# Antibody Fv variants against a Verrucomicrobiota nucleotidyltransferase-domain protein

The binder covered a face of the target where an acidic strand and loop region meets a greasy groove lined by helices. The target is the polymerase nucleotidyl transferase domain-containing protein from Verrucomicrobiota, and the binder is an antibody Fv, with its heavy chain written HC and its light chain LC. Every structure and outcome here was computed by a prediction model; nothing was measured. Residues are numbered sequentially along each chain, not by an antibody scheme.

Target sequence: MQLKDHIPVAYARRLAHSIGRYLKDRYGATKVLLFGSLTLGAYNPDFSDIDVYFEGVREELVASAMADCRRNFGERDSMGRKRIDYVQAEHLAPEQRDRISKVGEEI

Starting design, the first baseline: VH: QVQLLQSGAELVRPGSSVKISCKASGYTFTSYYIHWVKQRPGQGLEWIGQIYPSNGKTHYNGNFRDKATLTADKSSSTAYMHLSSLTSEDSAVYFCARVRSSFRSRSYWGQGTLVTVSA VL: DIQMTQSPASLSVSVGETVTITCRASENINNKVIWYQQKQGKSPQLLVYAALMLLDGVPSRFSGSGSGTQYSLKINSLQSEDFGSYYCQHLSKPPYTFGAGTKLEIK

Backbone model:
Amino acid sequence: MQLKDHIPVAYARRLAHSIGRYLKDRYGATKVLLFGSLTLGAYNPDFSDIDVYFEGVREELVASAMADCRRNFGERDSMGRKRIDYVQAEHLAPEQRDRISKVGEEI
Amino acid sequence: QVQLLQSGAELVRPGSSVKISCKASGYTFTSYYIHWVKQRPGQGLEWIGQIYPSNGKTHYNGNFRDKATLTADKSSSTAYMHLSSLTSEDSAVYFCARVRSSFRSRSYWGQGTLVTVSA
Amino acid sequence: DIQMTQSPASLSVSVGETVTITCRASENINNKVIWYQQKQGKSPQLLVYAALMLLDGVPSRFSGSGSGTQYSLKINSLQSEDFGSYYCQHLSKPPYTFGAGTKLEIK
């Protein structure tokens, strides 16, 4: 799936919730957060990323989960720009996980 | 890896002009604004303007509208800044940058180009 | 144009101290603030985006805060590698002006 170049806030938020539901239901994610500029009010529809944090997907399934998410929800817009950033908690330093948890929204 | 590589230092006389290049690699050049920033020795950062290489659209800081002209060559993935009617006030390091604000999309800056305007 | 008033202009501090750098915008910029560190002779490097979000890999002793027109960068337990200059920049609307900078020097 390819995203549009202009991604309005409402669409970005609906897409993030769909990703969260999919990861939980299909891949057993125990926590999925939306974070970054969308949750802090600093989002620009023309160039900002949708930052999605996920936790609790079994490591052997992560590659499949990411491939499925990219296929079903996208990652890049029609200009080839990465617009969704899929961030696996288990690959982050603990202090970054804590920081994202403070500002993130459960989805 | 994303890289912005700028042309080398320039030593020029007052009243002349200079064209600084900024060659992009590691990403789709036409998809992101390139920003230009001035820094005089021992001083702060000053935003000059930006260009969108896909269509050449520009925005300038009003202080630079008659000083700087921004262009981009899509075929060579290179942005250019032309500085005209140089004076000693134009002696500075000039940076190009790709500025993004997201968790993993870092801002990437060129190494800077020193321009020295000397009689 | 939006003005960014940054203070202090300089600080002389010792390793282990905590410093706070502030930026005031001339109008509401809705958390569209980034903070840079610039070491002598180097290009600026991004530390914080959307006012509060540390980039991946930035030490946890750095934190951003603020909203509306008032924003701050805090460095807890300063390390020797933290000296240099710090700048805020807004990304609300062009021109994307910088604060005047804060030179952080080792006492």

In the starting model, HC Phe103 in CDR-H3 sat in the groove formed by target Phe35, Val87, Leu92, Gln96 and Ile100. Beside it, HC Arg100 formed a salt bridge with target Asp49. CDR-L2 lay along the helices, with LC Ala50, Leu52 and Met53 against target Leu40, while HC Ser31 and Tyr32 in CDR-H1 met target Arg81.

1. The first variant carried the mutation LC K32M, in CDR-L1. It was predicted to weaken binding, and the baseline stayed as it was. LC Lys32 had rested against target Ala42; with Met32 the model gave no reliable placement, so no new contacts could be read. Methionine can sit well against alanine, so the contacts do not explain the drop.

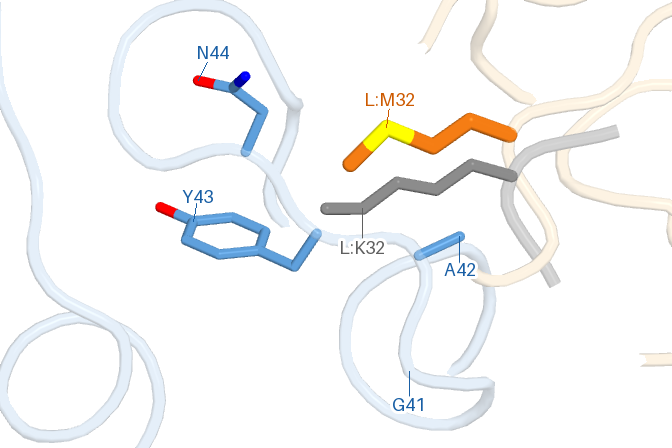
Close-up of LC K32M, with the old side chain gray, the new one orange and target Gly41, Ala42, Tyr43 and Asn44 blue. Throughout, dashed lines are the polar contacts of just the one model drawn; a bond that most other predictions lack is treated as absent in the text.

2. This variant carried LC A50W, in CDR-L2. The modelled interface deteriorated sharply, and the mutation was not kept. LC Ala50 had lain against target Ser37 and Leu40, and Trp50 could not be placed with confidence. Tryptophan is far larger than alanine, so it was probably too bulky for this close contact with the helix.

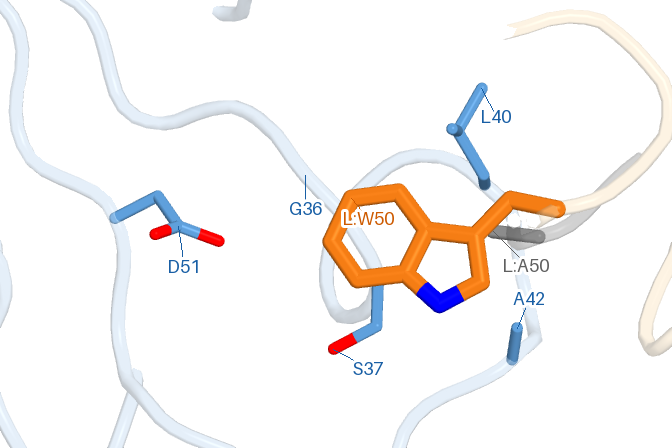
Close-up of LC A50W, with target Gly36, Ser37, Leu40, Ala42 and Asp51 drawn.

3. Here the mutation was HC F103I, in CDR-H3. The variant was far inferior by the score, leaving the baseline unchanged. HC Phe103 had filled the groove between target Phe35, Val87, Leu92, Gln96 and Ile100, whereas the pose with Ile103 was not trustworthy. Isoleucine is also greasy but is smaller and not aromatic, which suggests that greasiness alone was not enough.

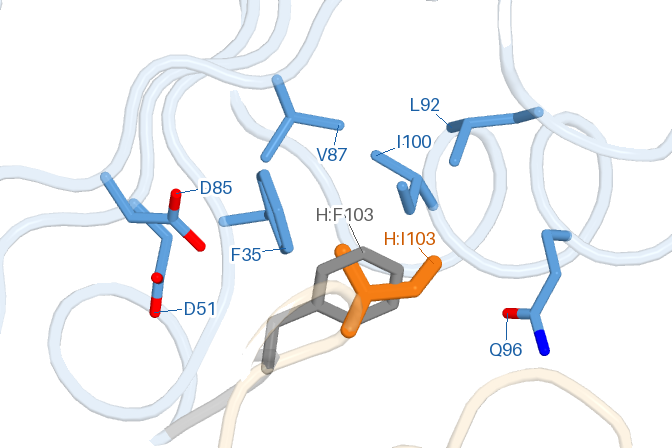
Close-up of HC F103I, with target Phe35, Asp51, Asp85, Val87, Leu92, Gln96 and Ile100 drawn.

4. LC K32T returned to CDR-L1. Predicted affinity was essentially level with the baseline, which was retained. LC Lys32 and its replacement Thr32 both rested against target Ala42. The shared contact may be why exchanging a long charged side chain for a short polar one made so little difference.

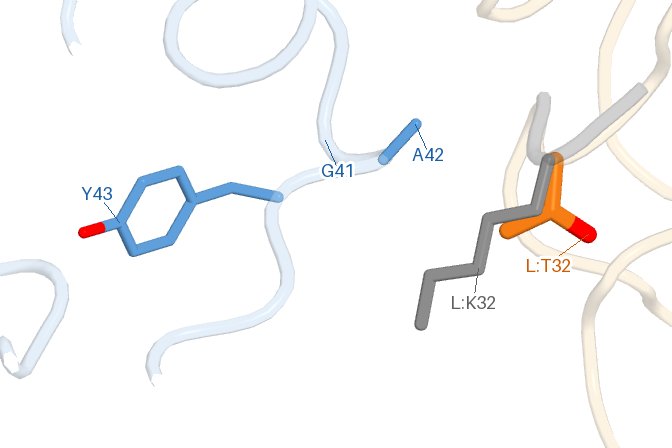
Close-up of LC K32T, with target Gly41, Ala42 and Tyr43 drawn.

5. HC F103G was tried in CDR-H3. It was predicted to weaken binding greatly and was set aside. The baseline Phe103 reached target Phe35, Val87, Leu92, Gln96 and Ile100; with Gly103 there was no dependable pose to compare. Glycine has no side chain, so it presumably left the groove empty.

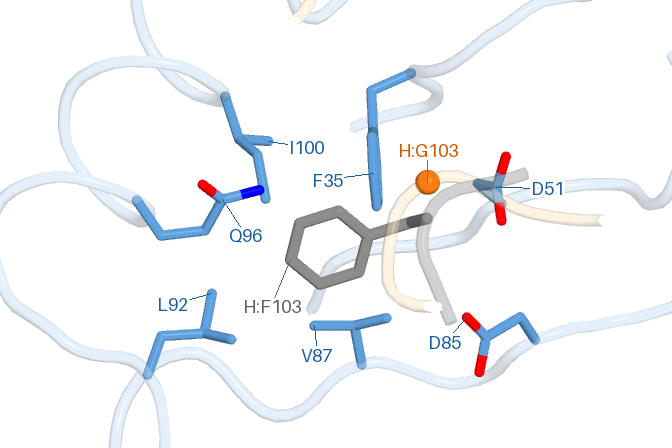
Close-up of HC F103G, with target Phe35, Asp51, Asp85, Val87, Leu92, Gln96 and Ile100 drawn.

6. This variant combined two mutations, HC Y33K in CDR-H1 and LC Y96P in CDR-L3. It was far superior by the score and became the new baseline. Neither position held a lasting contact with the target before or after the change. The contacts therefore do not explain the gain, and it cannot be divided between the two mutations.

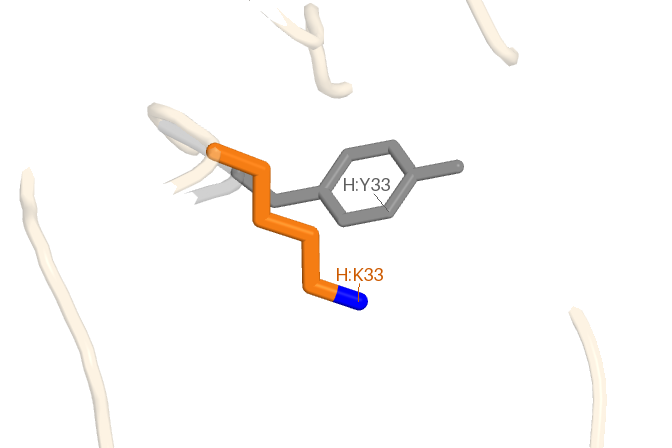
Close-up of HC Y33K, where no target residue is close enough to be drawn.

7. Two LC mutations came together, Y49R in the framework and L54Y in CDR-L2. The modelled interface deteriorated badly, so neither was carried forward. In the baseline, LC Tyr49 lay against target Gly36 and hydrogen-bonded to target Asp51, while LC Leu54 covered target Arg99. Neither new residue was placed reliably. Loss of the Tyr49 contacts may have contributed, but the pair was not separated.

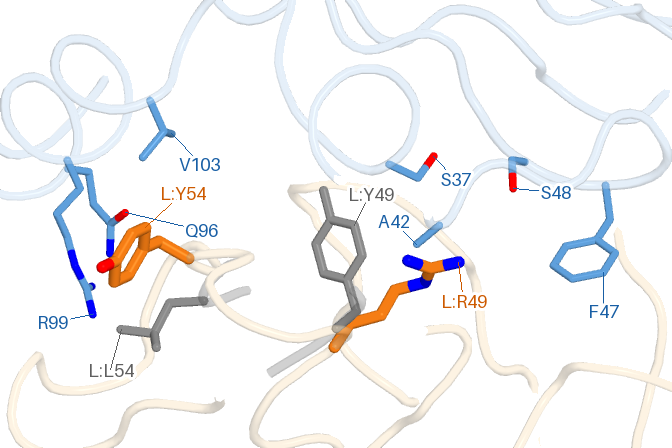
Close-up of LC L54Y and Y49R, with target Ser37, Ala42, Phe47, Ser48, Gln96, Arg99 and Val103 drawn.

8. The mutation LC L54I was made in CDR-L2. Predicted affinity hardly moved, and the baseline was kept. Both LC Leu54 and Ile54 lay against target Arg99. The two side chains are similar in size and greasiness, which probably accounts for the tie.

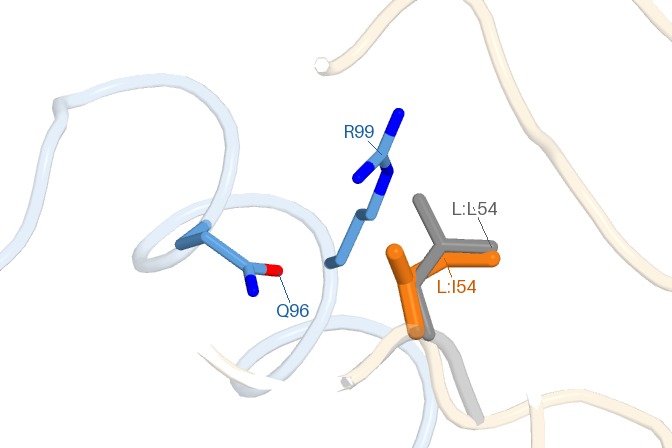
Close-up of LC L54I, with target Gln96 and Arg99 drawn.

9. HC V99T in CDR-H3 was paired with LC L55A in CDR-L2. The variant was predicted to weaken binding by a wide margin and was dropped. HC position 99 had no lasting target contact with either residue, and LC position 55 only grazed target Gln96 both times. Elsewhere, LC Tyr49 lost its hydrogen bond to target Asp51. That loss may be part of the reason, but neither mutation can be blamed alone.

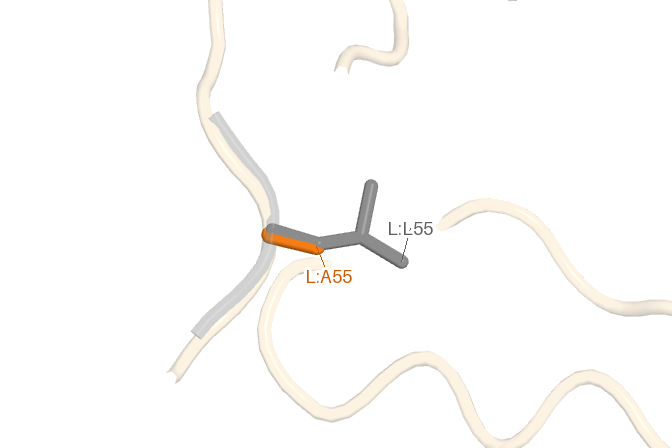
Close-up of LC L55A, where no target residue is close enough to be drawn.

10. HC S101V changed the middle of CDR-H3. It was predicted to strengthen binding and became the new baseline. HC Ser101 had made no lasting contact; Val101 lay against target Phe47 and Ser48, with backbone-to-backbone hydrogen bonds to target Phe47 and Asp49. HC Lys33 also gained a salt bridge with target Asp46, HC His35 met target Phe47, and HC Arg100 exchanged a hydrogen bond to the backbone of target Lys82 for one to that of Pro45. HC Ser102 lost its hydrogen bond to target Asp49. Greasy valine probably suited Phe47 better than polar serine.

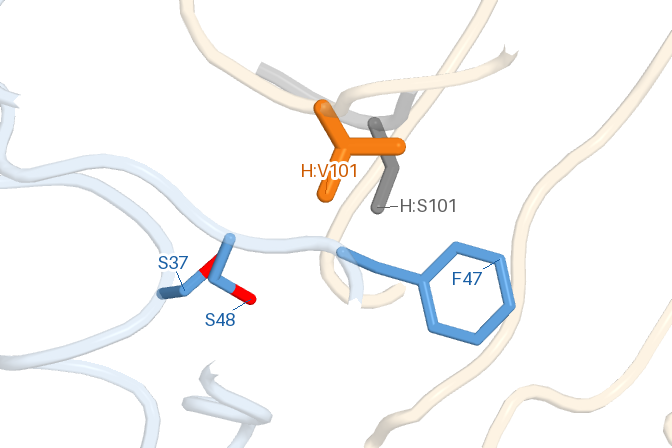
Close-up of HC S101V, with target Ser37, Phe47 and Ser48 drawn.

11. The next mutation was HC Y52N, in CDR-H2. By the score it was neither superior nor inferior to any meaningful degree, and the baseline stood. HC Tyr52 had only skimmed target Met79 and Arg81, and Asn52 skimmed Met79 alone. With so slight a contact to begin with, there was probably little to lose.

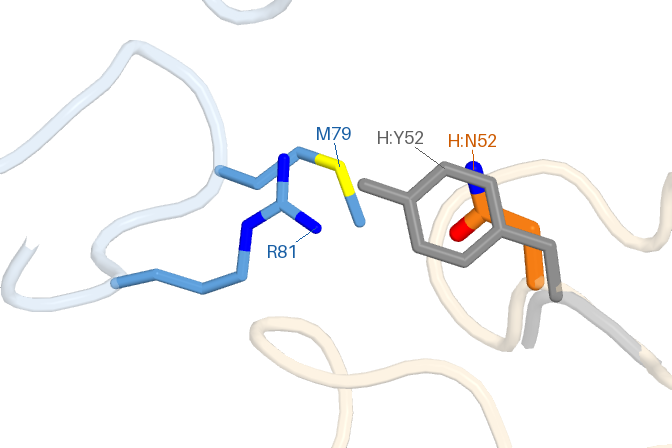
Close-up of HC Y52N, with target Met79 and Arg81 drawn.

12. HC T30S was made in CDR-H1. The modelled interface neither improved nor deteriorated noticeably, so the baseline was retained. Both HC Thr30 and Ser30 came only marginally near target Met79. Both are small and carry a hydroxyl group, in keeping with the flat result.

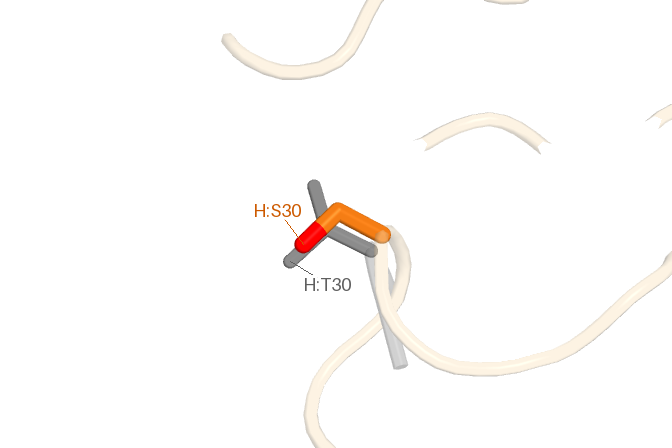
Close-up of HC T30S, where no target residue is close enough to be drawn.

13. LC K32M was tried again, now on the baseline carrying HC Lys33, HC Val101 and LC Pro96. The modelled interface improved, and this variant became the new baseline. LC Lys32 had hydrogen-bonded to the backbone of target Gly41 and touched target Ala42; Met32 kept only the Ala42 contact. HC Tyr32 moved from target Arg81 to Arg83, HC Ser31 lost a hydrogen bond to the backbone of Met79, and HC Arg100 was no longer crowded by the like charge of Arg81. Relief of that repulsion may have helped. Why the same mutation failed on the starting design remains unexplained.

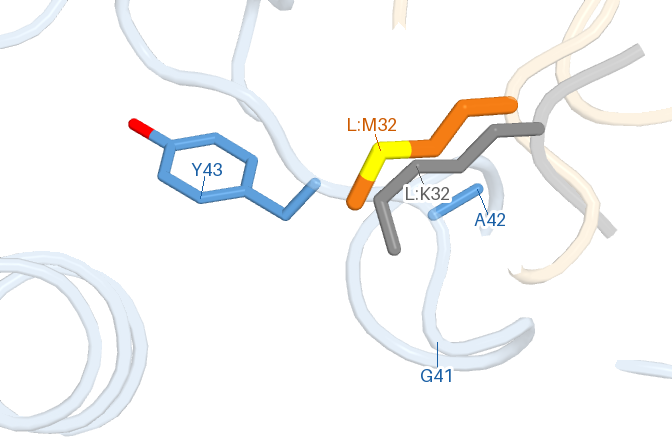
Close-up of LC K32M, with target Gly41, Ala42 and Tyr43 drawn.

14. HC V99I was made in CDR-H3. Predicted affinity stayed about where it was, and the baseline was kept. HC Val99 had brushed target Phe47, while Ile99 made a fuller contact with it. The extra greasy contact was evidently too small to register in the score.

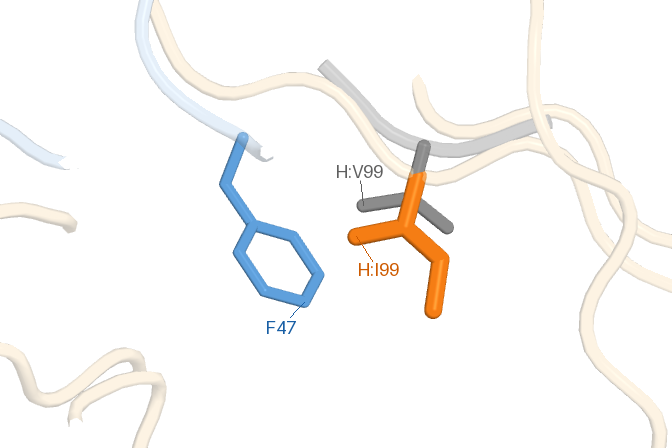
Close-up of HC V99I, with target Phe47 drawn.

15. HC S102G followed, also in CDR-H3. The score could not separate it from the baseline, which remained in place. HC Ser102 had hydrogen-bonded to target Asp49 and lain against Asp49 and Asp85; Gly102 only grazed Asp49, Asp51 and Asp85. HC Arg104 lost a hydrogen bond to the backbone of target Tyr86, but HC Ser105 gained hydrogen bonds to Asp49 and Asp85, which may have made up for the losses.

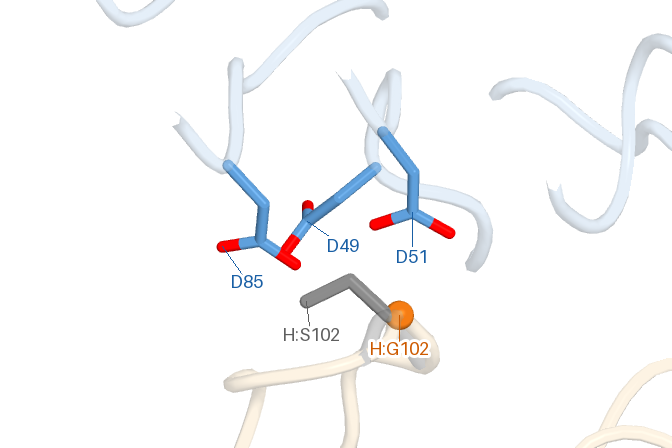
Close-up of HC S102G, with target Asp49, Asp51 and Asp85 drawn.

16. LC L91V was made in CDR-L3. It was inferior by the score and was not carried forward. Both LC Leu91 and Val91 kept a backbone hydrogen bond to target Asn44 and a contact with target Phe47. The losses lay elsewhere: HC Tyr32 left target Arg83, HC Ser102 left Asp49, and the HC Phe103 backbone lost its hydrogen bond to Asp85. HC Arg100 also came close to the like charge of target Arg81, a plausible cost.

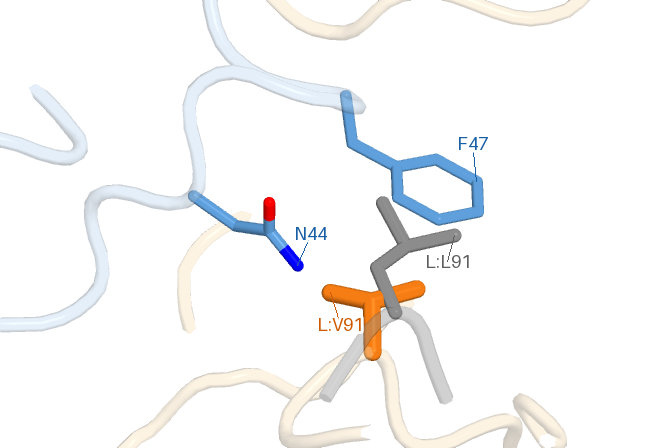
Close-up of LC L91V, with target Asn44 and Phe47 drawn.

The best design overall was the variant from paragraph 13, carrying HC Y33K, HC S101V, LC K32M and LC Y96P. It was predicted to bind far better than the starting design, and its interface was modelled with confidence.

Final design: VH: QVQLLQSGAELVRPGSSVKISCKASGYTFTSYKIHWVKQRPGQGLEWIGQIYPSNGKTHYNGNFRDKATLTADKSSSTAYMHLSSLTSEDSAVYFCARVRVSFRSRSYWGQGTLVTVSA VL: DIQMTQSPASLSVSVGETVTITCRASENINNMVIWYQQKQGKSPQLLVYAALMLLDGVPSRFSGSGSGTQYSLKINSLQSEDFGSYYCQHLSKPPPTFGAGTKLEIK

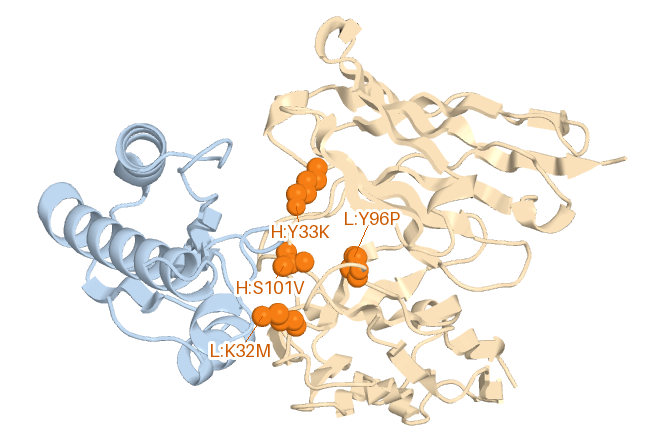
The whole final complex, with the target pale blue, the binder pale orange and the side chains that differ from the start shown as orange spheres.

## What this target wants from a binder

The predictions favored a binder anchored by CDR-H3. HC position 103 needed a large aromatic side chain for the groove around target Phe35, Val87, Leu92 and Ile100; isoleucine and glycine there are best avoided. At HC 101, greasy valine was preferred to serine beside target Phe47. HC 102 accepted serine or glycine.

The acidic stretch of the target appeared to suit positive charge. In the final model HC Lys33 paired with target Asp46 and HC Arg100 with Asp49, though Arg100 was never varied and Lys33 was tested only together with LC Pro96. Positive side chains should be kept clear of target Arg81 and Arg83.

On the light chain, the predictions favored a small residue at LC 50, leucine over valine at LC 91, and leucine or isoleucine at LC 54. Methionine at LC 32 was favored only in the improved background. The pairs LC Y49R with L54Y and HC V99T with LC L55A are best avoided, although the harmful member of each is unknown. HC 30 and HC 52, at the rim, tolerated the changes tried and offered little to gain.